Mutations in a minibinder against a Spartinivicinus monooxygenase

The starting design was an 80-residue helical minibinder, modelled with its first, second and fourth helices against the antibiotic biosynthesis monooxygenase from Spartinivicinus. All structures and binding outcomes here came from computation, and none was measured.

Target sequence: MSEFIEIFRFKLKAGATQTELETANQTLQQFIQQQSGFLYRSLSFNNVTHEWLSINYWESEAAAQAVANQFMESQLTQAYMAIVDNNTINKELSTVVACQAGSSCGES

Starting binder: SDPEAVVDMIIFGLVSGMPDAVEKRLDRLAEESPIGAAFRFAYEVIIAGNPDGPPDELKERLRRAAAEKNPELAEAFRRR

Modelled complex:
């Protein structure tokens, strides 16, 4: 079975803070944790481009695609959608060819 | 809820590649209120037109179409 990656790149709206994004991301994680086929995700920041990068791993492309209807309906996703500058959104999709595990993110 | 939040949600979903999910959400909002119905109509106008334009342009087109259908929205967007 081929795992599937969504890469979501964005900047925040003017006046929004990293703390607000971290809070919205925690709420978004509550939503994502409920979705079938979710494997792993991380949120990181590019200091050169000042862009945020959200990388989401799913068991399959179908699992990732099935999330969309529930994403738009959930109250848990609203803060995340509200804080992102729509003009800066870039989304990339890819199929995992090889997967190697290492240390876990978020151990602290 | 805040009309600008609805505009942002709609365009977020569209530019993020979830147009069918946005439509389903708007179908539900239209069942709930005349404001929801106005946004549902406005979304159809966007989809029928040029849905690939810059997000800020899409938002203005969405606001205009929704305002044409609902005076409360016309007033809300005028004040922004």
């Amino acid at each position: 079975m081929s795992e599937f990656i969504e890469i979501f790149r964005f900047k925040l709206k003017a006046g929004a803070t990293q703390t607000e994004l971290e809070t919205a991301n925690q709420t978004l994680q509550q939503f994502i944790q409920q979705q079938s086929g979710f494997l792993y995700r991380s949120l990181s920041f590019n200091n050169v481009t000042h862009e945020w990068l959200s990388i989401n791993y799913w068991e399959s492309e179908a699992a990732a695609q099935a999330v969309a209807n529930q994403f738009m309906e959930s109250q848990l996703t609203q803060a995340y959608m509200a804080i992102v500058d729509n003009n800066t959104i870039n989304k990339e999709l890819s199929t995992v060819v090889a997967c190697q595990a290492g240390s876990s993110c978020g151990e602290s | 809820s805040d009309p600008e939040a609805v505009v942002d949600m709609i365009i977020f979903g569209l530019v993020s590649g979830m147009p069918d999910a946005v439509e389903k959400r708007l179908d539900r909002l239209a069942e709930e209120s005349p404001i929801g119905a106005a946004f549902r109509f406005a979304y159809e106008v966007i989809i029928a037109g040029n849905p690939d334009g810059p997000p800020d342009e899409l938002k203005e087109r969405l606001r205009r179409a929704a305002a044409e259908k609902n005076p409360e929205l016309a007033e809300a967007f005028r004040r922004r």

The binder's first helix set Phe12 among the target's Phe8, Phe71, Met81, Val84 and Ile89, with Asp8 and Ser16 making polar contacts on either side. Its second helix lay along the target's Ala68, Asn69, Met72 and Glu73, and its fourth met the target's Asn86 and Asn87. Each new design carried one mutation on the template, the best design up to that point, and was compared with it.

Where F12I was made in the first helix, predicted affinity fell sharply. The phenylalanine ring had occupied the target's hydrophobic patch, and with isoleucine the binder could not be placed reliably. A shorter, branched side chain may be unable to fill that space, despite being nonpolar.

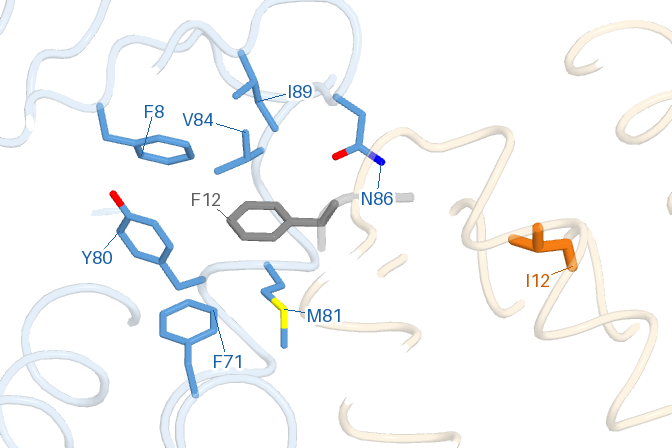
F12I laid onto the template's pose near target Phe8, Phe71, Met81, Val84 and Ile89, with the old side chain gray, the new one orange and target residues blue. In every panel, a dashed line is a polar contact in that particular model; the description keeps to bonds found in a majority of the models.

The model suggested that R28W, in the second helix, left affinity far lower than before. Arginine had formed a salt bridge with the target's Glu73, whereas tryptophan found no lasting partner. Binder Phe12, Val22 and Lys59 also lost contacts, so the disturbance seemed to spread beyond the missing charge pair.

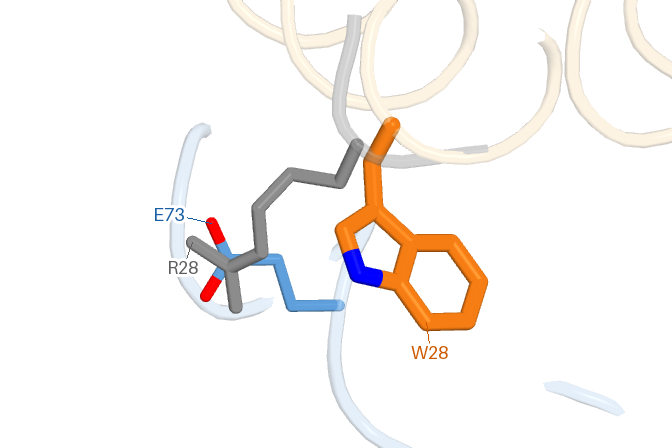
R28W beside target Glu73.

When D56A was introduced into the fourth helix, predicted binding was weakened. The backbone hydrogen bond to the target's Asn87 survived, but the side-chain bond was lost. Alanine has no polar group to offer the asparagine, which probably explains the cost.

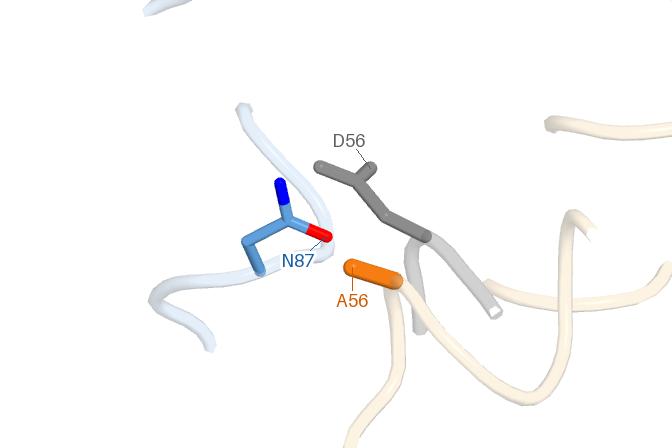
D56A beside target Asn87.

With S16K, at the end of the first helix, modelled affinity dropped steeply. Serine had hydrogen-bonded through its backbone to the target's Lys91, and the lysine design had no dependable bound arrangement. A backbone bond needs no particular side chain, so crowding was a plausible cause, perhaps worsened by like charges.

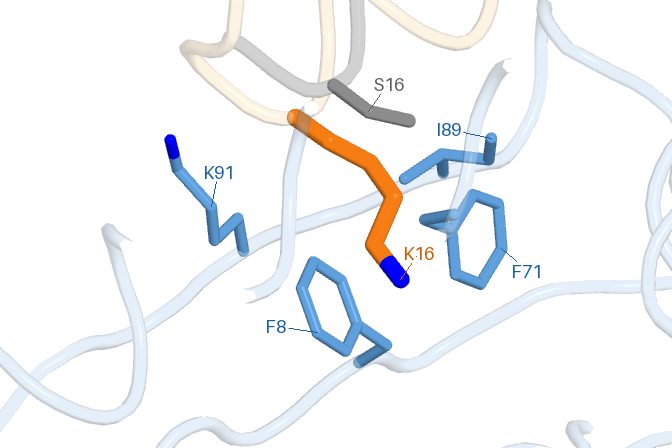
S16K near target Phe8, Phe71, Ile89 and Lys91.

The model put affinity much lower with F12N. The ring's contacts gave way to an uncertain pose, as might be expected when a small polar amide faces a broad hydrophobic surface.

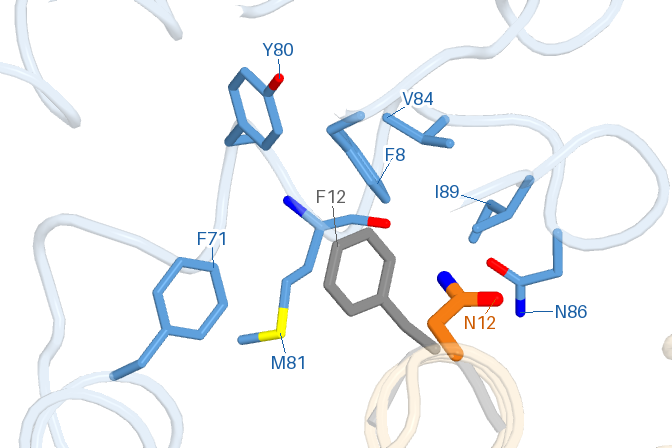
F12N laid onto the template's pose near target Phe8, Phe71, Met81, Val84 and Ile89.

When P55Y was introduced into the fourth helix, predicted binding was greatly weakened. Proline had rested against the target's Asn86 and Asn87, but the tyrosine design yielded no trustworthy complex. Either the added bulk or the loss of proline's backbone constraint could have been responsible.

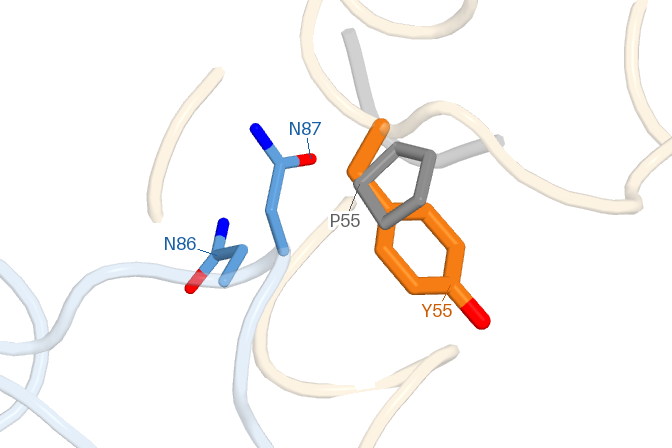
P55Y beside target Asn86 and Asn87.

Where R25E was made in the second helix, computed affinity slipped. Glutamate still touched the target's Met72 and Glu73, but arginine's salt bridge to Glu73 was replaced by a likely repulsion between acids. Binder Asp8 also lost its backbone bond to target Asn86, and binder Met18 left target Phe71.

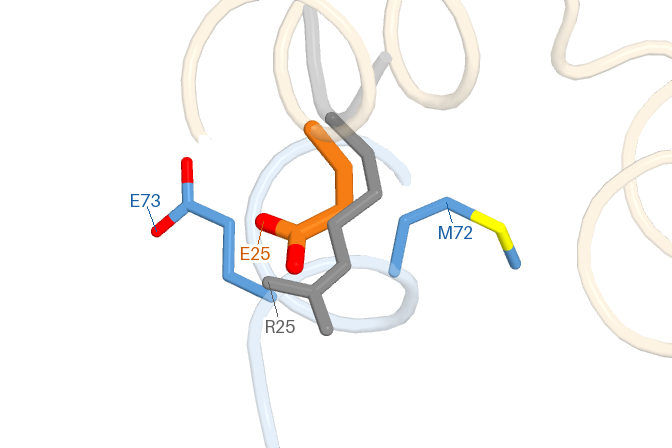
R25E beside target Met72 and Glu73.

The model suggested that R25F left affinity higher than before. Phenylalanine lay against the target's Met72 and gave up Glu73 entirely, so that salt bridge was dispensable. Aromatic rings pair well with methionine, which may have outweighed this loss and those of binder Met18 with target Met72 and binder Ala21 with target Asn69. This design became the template.

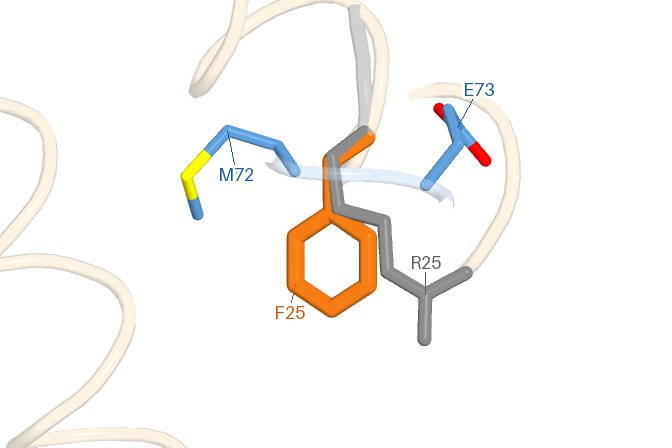
R25F beside target Met72 and Glu73.

When D8V was introduced into the first helix, predicted binding was severely weakened. The backbone bond to the target's Asn86 remained, while the salt bridge to its Lys13 disappeared. Valine cannot hydrogen-bond through its side chain and presumably left these polar surroundings unsatisfied.

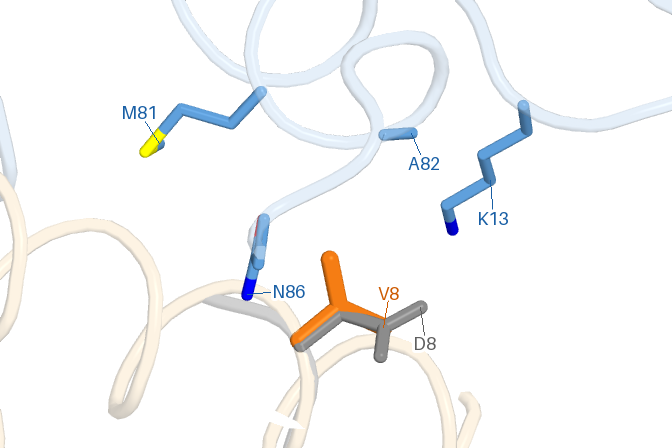
D8V near target Lys13, Met81, Ala82 and Asn86.

With A21G in the second helix, modelled affinity was about preserved. Alanine had contacted the target's Ala68 and Met72, while glycine only grazed them and Asn69. The methyl group apparently contributed little, and the template kept alanine.

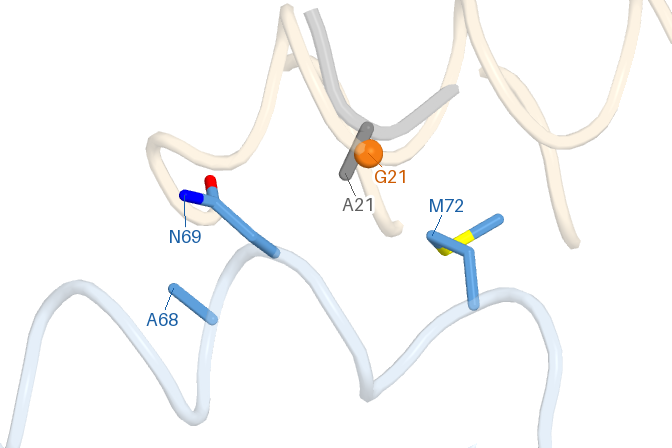
A21G near target Ala68, Asn69 and Met72.

The model suggested that I11L, in the first helix, lowered affinity. Both side chains merely brushed the target's Asn86, so their own contacts did not explain the result. Binder Lys59 lost its contact with that asparagine, hinting at an indirect effect.

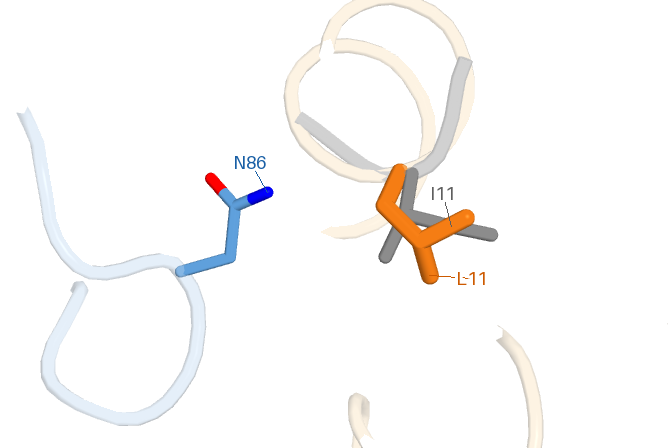
I11L beside target Asn86.

When M9L was introduced into the first helix, predicted binding was weakened. Methionine had spanned the target's Met72 and Met81, but leucine reached only Met81, probably because it is shorter and less flexible. Binder Ala21 also shifted from target Ala68 to Asn69.

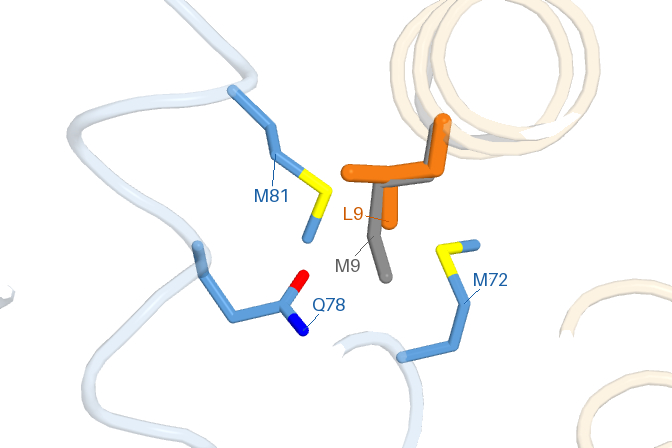
M9L near target Met72, Gln78 and Met81.

Where F12Q was made, computed affinity plunged. Glutamine hydrogen-bonded to the backbone of the target's Met81 and touched Met81, Asn86 and Ile89, but lost Phe8, Phe71 and Val84. Binder Val15 also left target Ile89. New polar contacts, including a bond from binder Lys59 to target Asn86, seemed a poor exchange for the ring's hydrophobic burial.

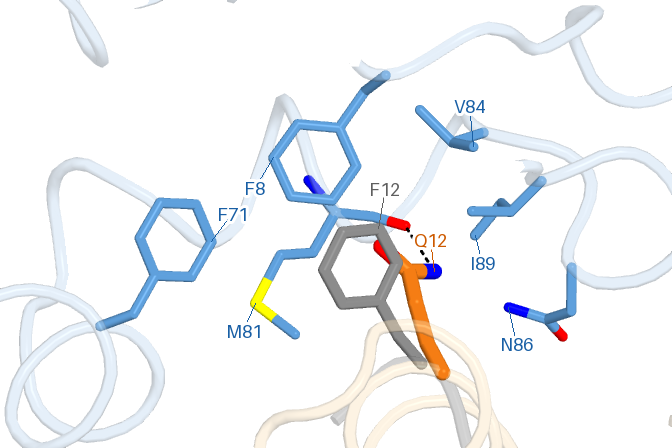
F12Q near target Phe8, Phe71, Met81, Val84, Asn86 and Ile89.

The model left affinity far lower with S16Y. Tyrosine kept the backbone bond to the target's Lys91, contacted Glu6, Phe8 and Lys91, and hydrogen-bonded to Glu6. These additions did not explain the decline. Together with the lysine design, it suggested that the position tolerates large side chains poorly.

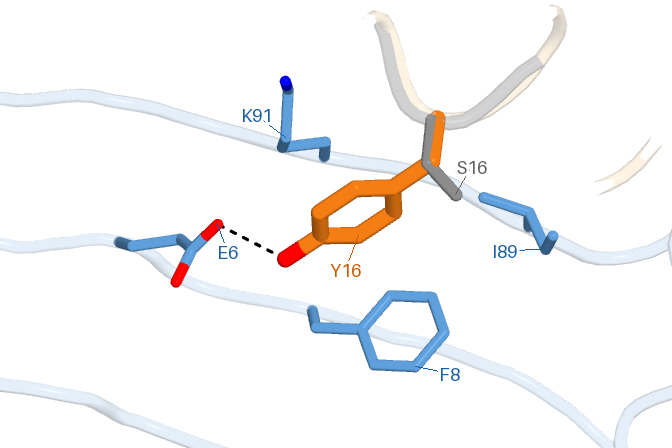
S16Y near target Glu6, Phe8, Ile89 and Lys91.

When D8Q was introduced, predicted binding was improved. Glutamine exchanged the salt bridge for a hydrogen bond to the target's Lys13 and kept the backbone bond to Asn86. Its side chain also bonded to Asn86 and to the backbone of target Met81 and Val84. Being longer than aspartate and able to donate as well as accept hydrogen bonds, it probably satisfied the site more fully. Binder Lys24 and Asp56 gained contacts with target Glu73 and Asn87 respectively, while binder Ala21 left target Ala68. This design became the template, with Phe25 retained.

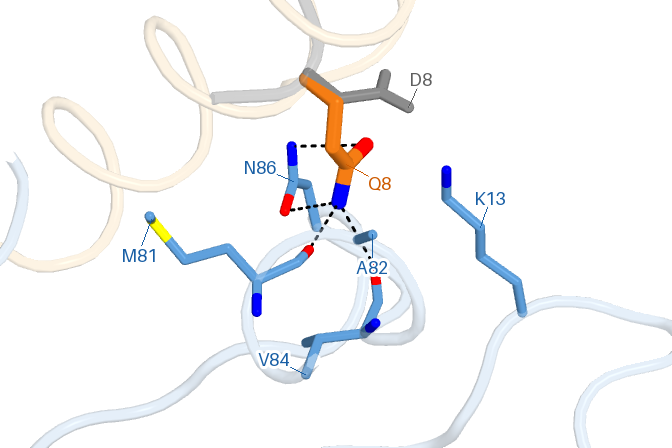
D8Q near target Lys13, Met81, Ala82, Val84 and Asn86.

With F12H, predicted affinity fell a long way. Histidine held on to the target's Met81, Val84 and Ile89 but missed Phe8 and Phe71, and binder Gln8, Met9 and Lys24 each lost contacts. A smaller, more polar ring seemed unable to stand in for phenylalanine.

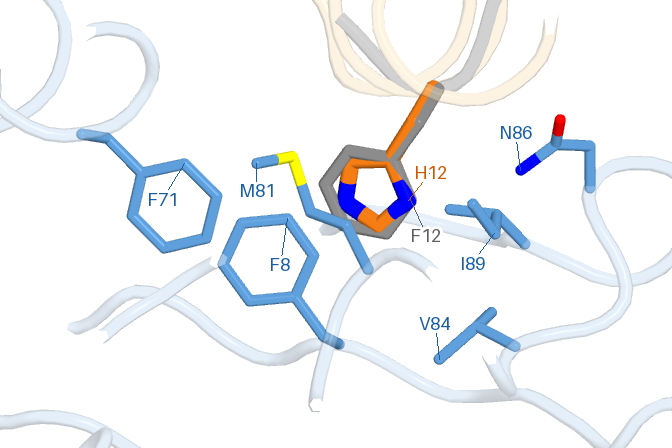
F12H near target Phe8, Phe71, Met81, Val84, Asn86 and Ile89.

The model suggested that A21K left affinity much lower than before. Alanine had touched the target's Asn69 and Met72, whereas lysine met Ala68 and hydrogen-bonded to Asn69 but lost Met72. Binder Met9 also left Met72, and binder Lys24 and Asp56 lost their recently gained contacts. Since glycine had been tolerated, the long charged side chain may have disturbed how the helices sat.

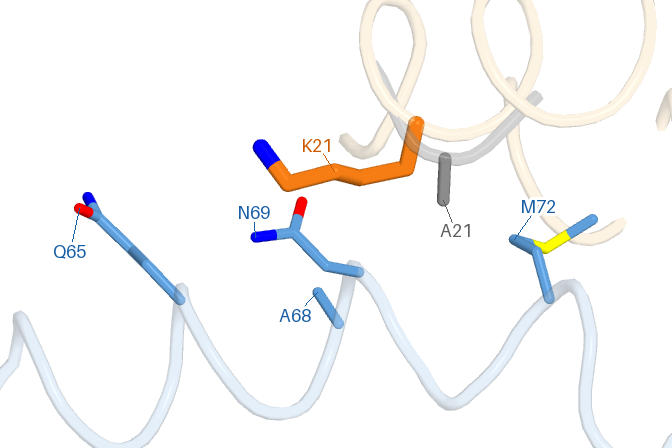
A21K near target Gln65, Ala68, Asn69 and Met72.

The best design overall carried R25F and D8Q. It was predicted to bind far better than the starting design, and its interface was modelled with confidence.

Final binder: SDPEAVVQMIIFGLVSGMPDAVEKFLDRLAEESPIGAAFRFAYEVIIAGNPDGPPDELKERLRRAAAEKNPELAEAFRRR

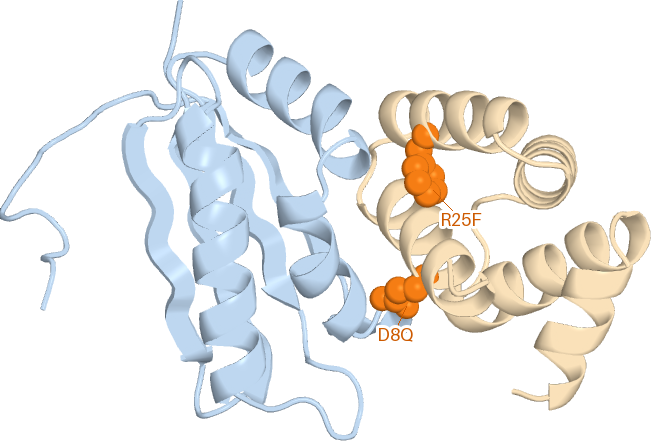
The final complex, with the target pale blue, the binder pale orange and the side chains changed by D8Q and R25F as orange spheres.

For this target, the predictions favored a hydrophobic center built on binder Phe12, reaching the target's Phe8 and Phe71 as well as Met81, Val84 and Ile89. Every replacement tried there, whether aliphatic, amide or histidine, was costly. Beside it, they favored a flexible methionine at binder position 9 and an aromatic ring at 25, both against target Met72.

Around that center, the predictions preferred glutamine at binder position 8 for the target's Lys13, Asn86 and nearby backbone, arginine at 28 for target Glu73, and proline at 55 with aspartate at 56 for target Asn86 and Asn87. They favored small residues at binder positions 16 and 21 and isoleucine over leucine at 11. They argued against an acid at 25, a nonpolar residue at 8 or 56, and added bulk at 16, 21, 28 or 55, even where it brought a new hydrogen bond.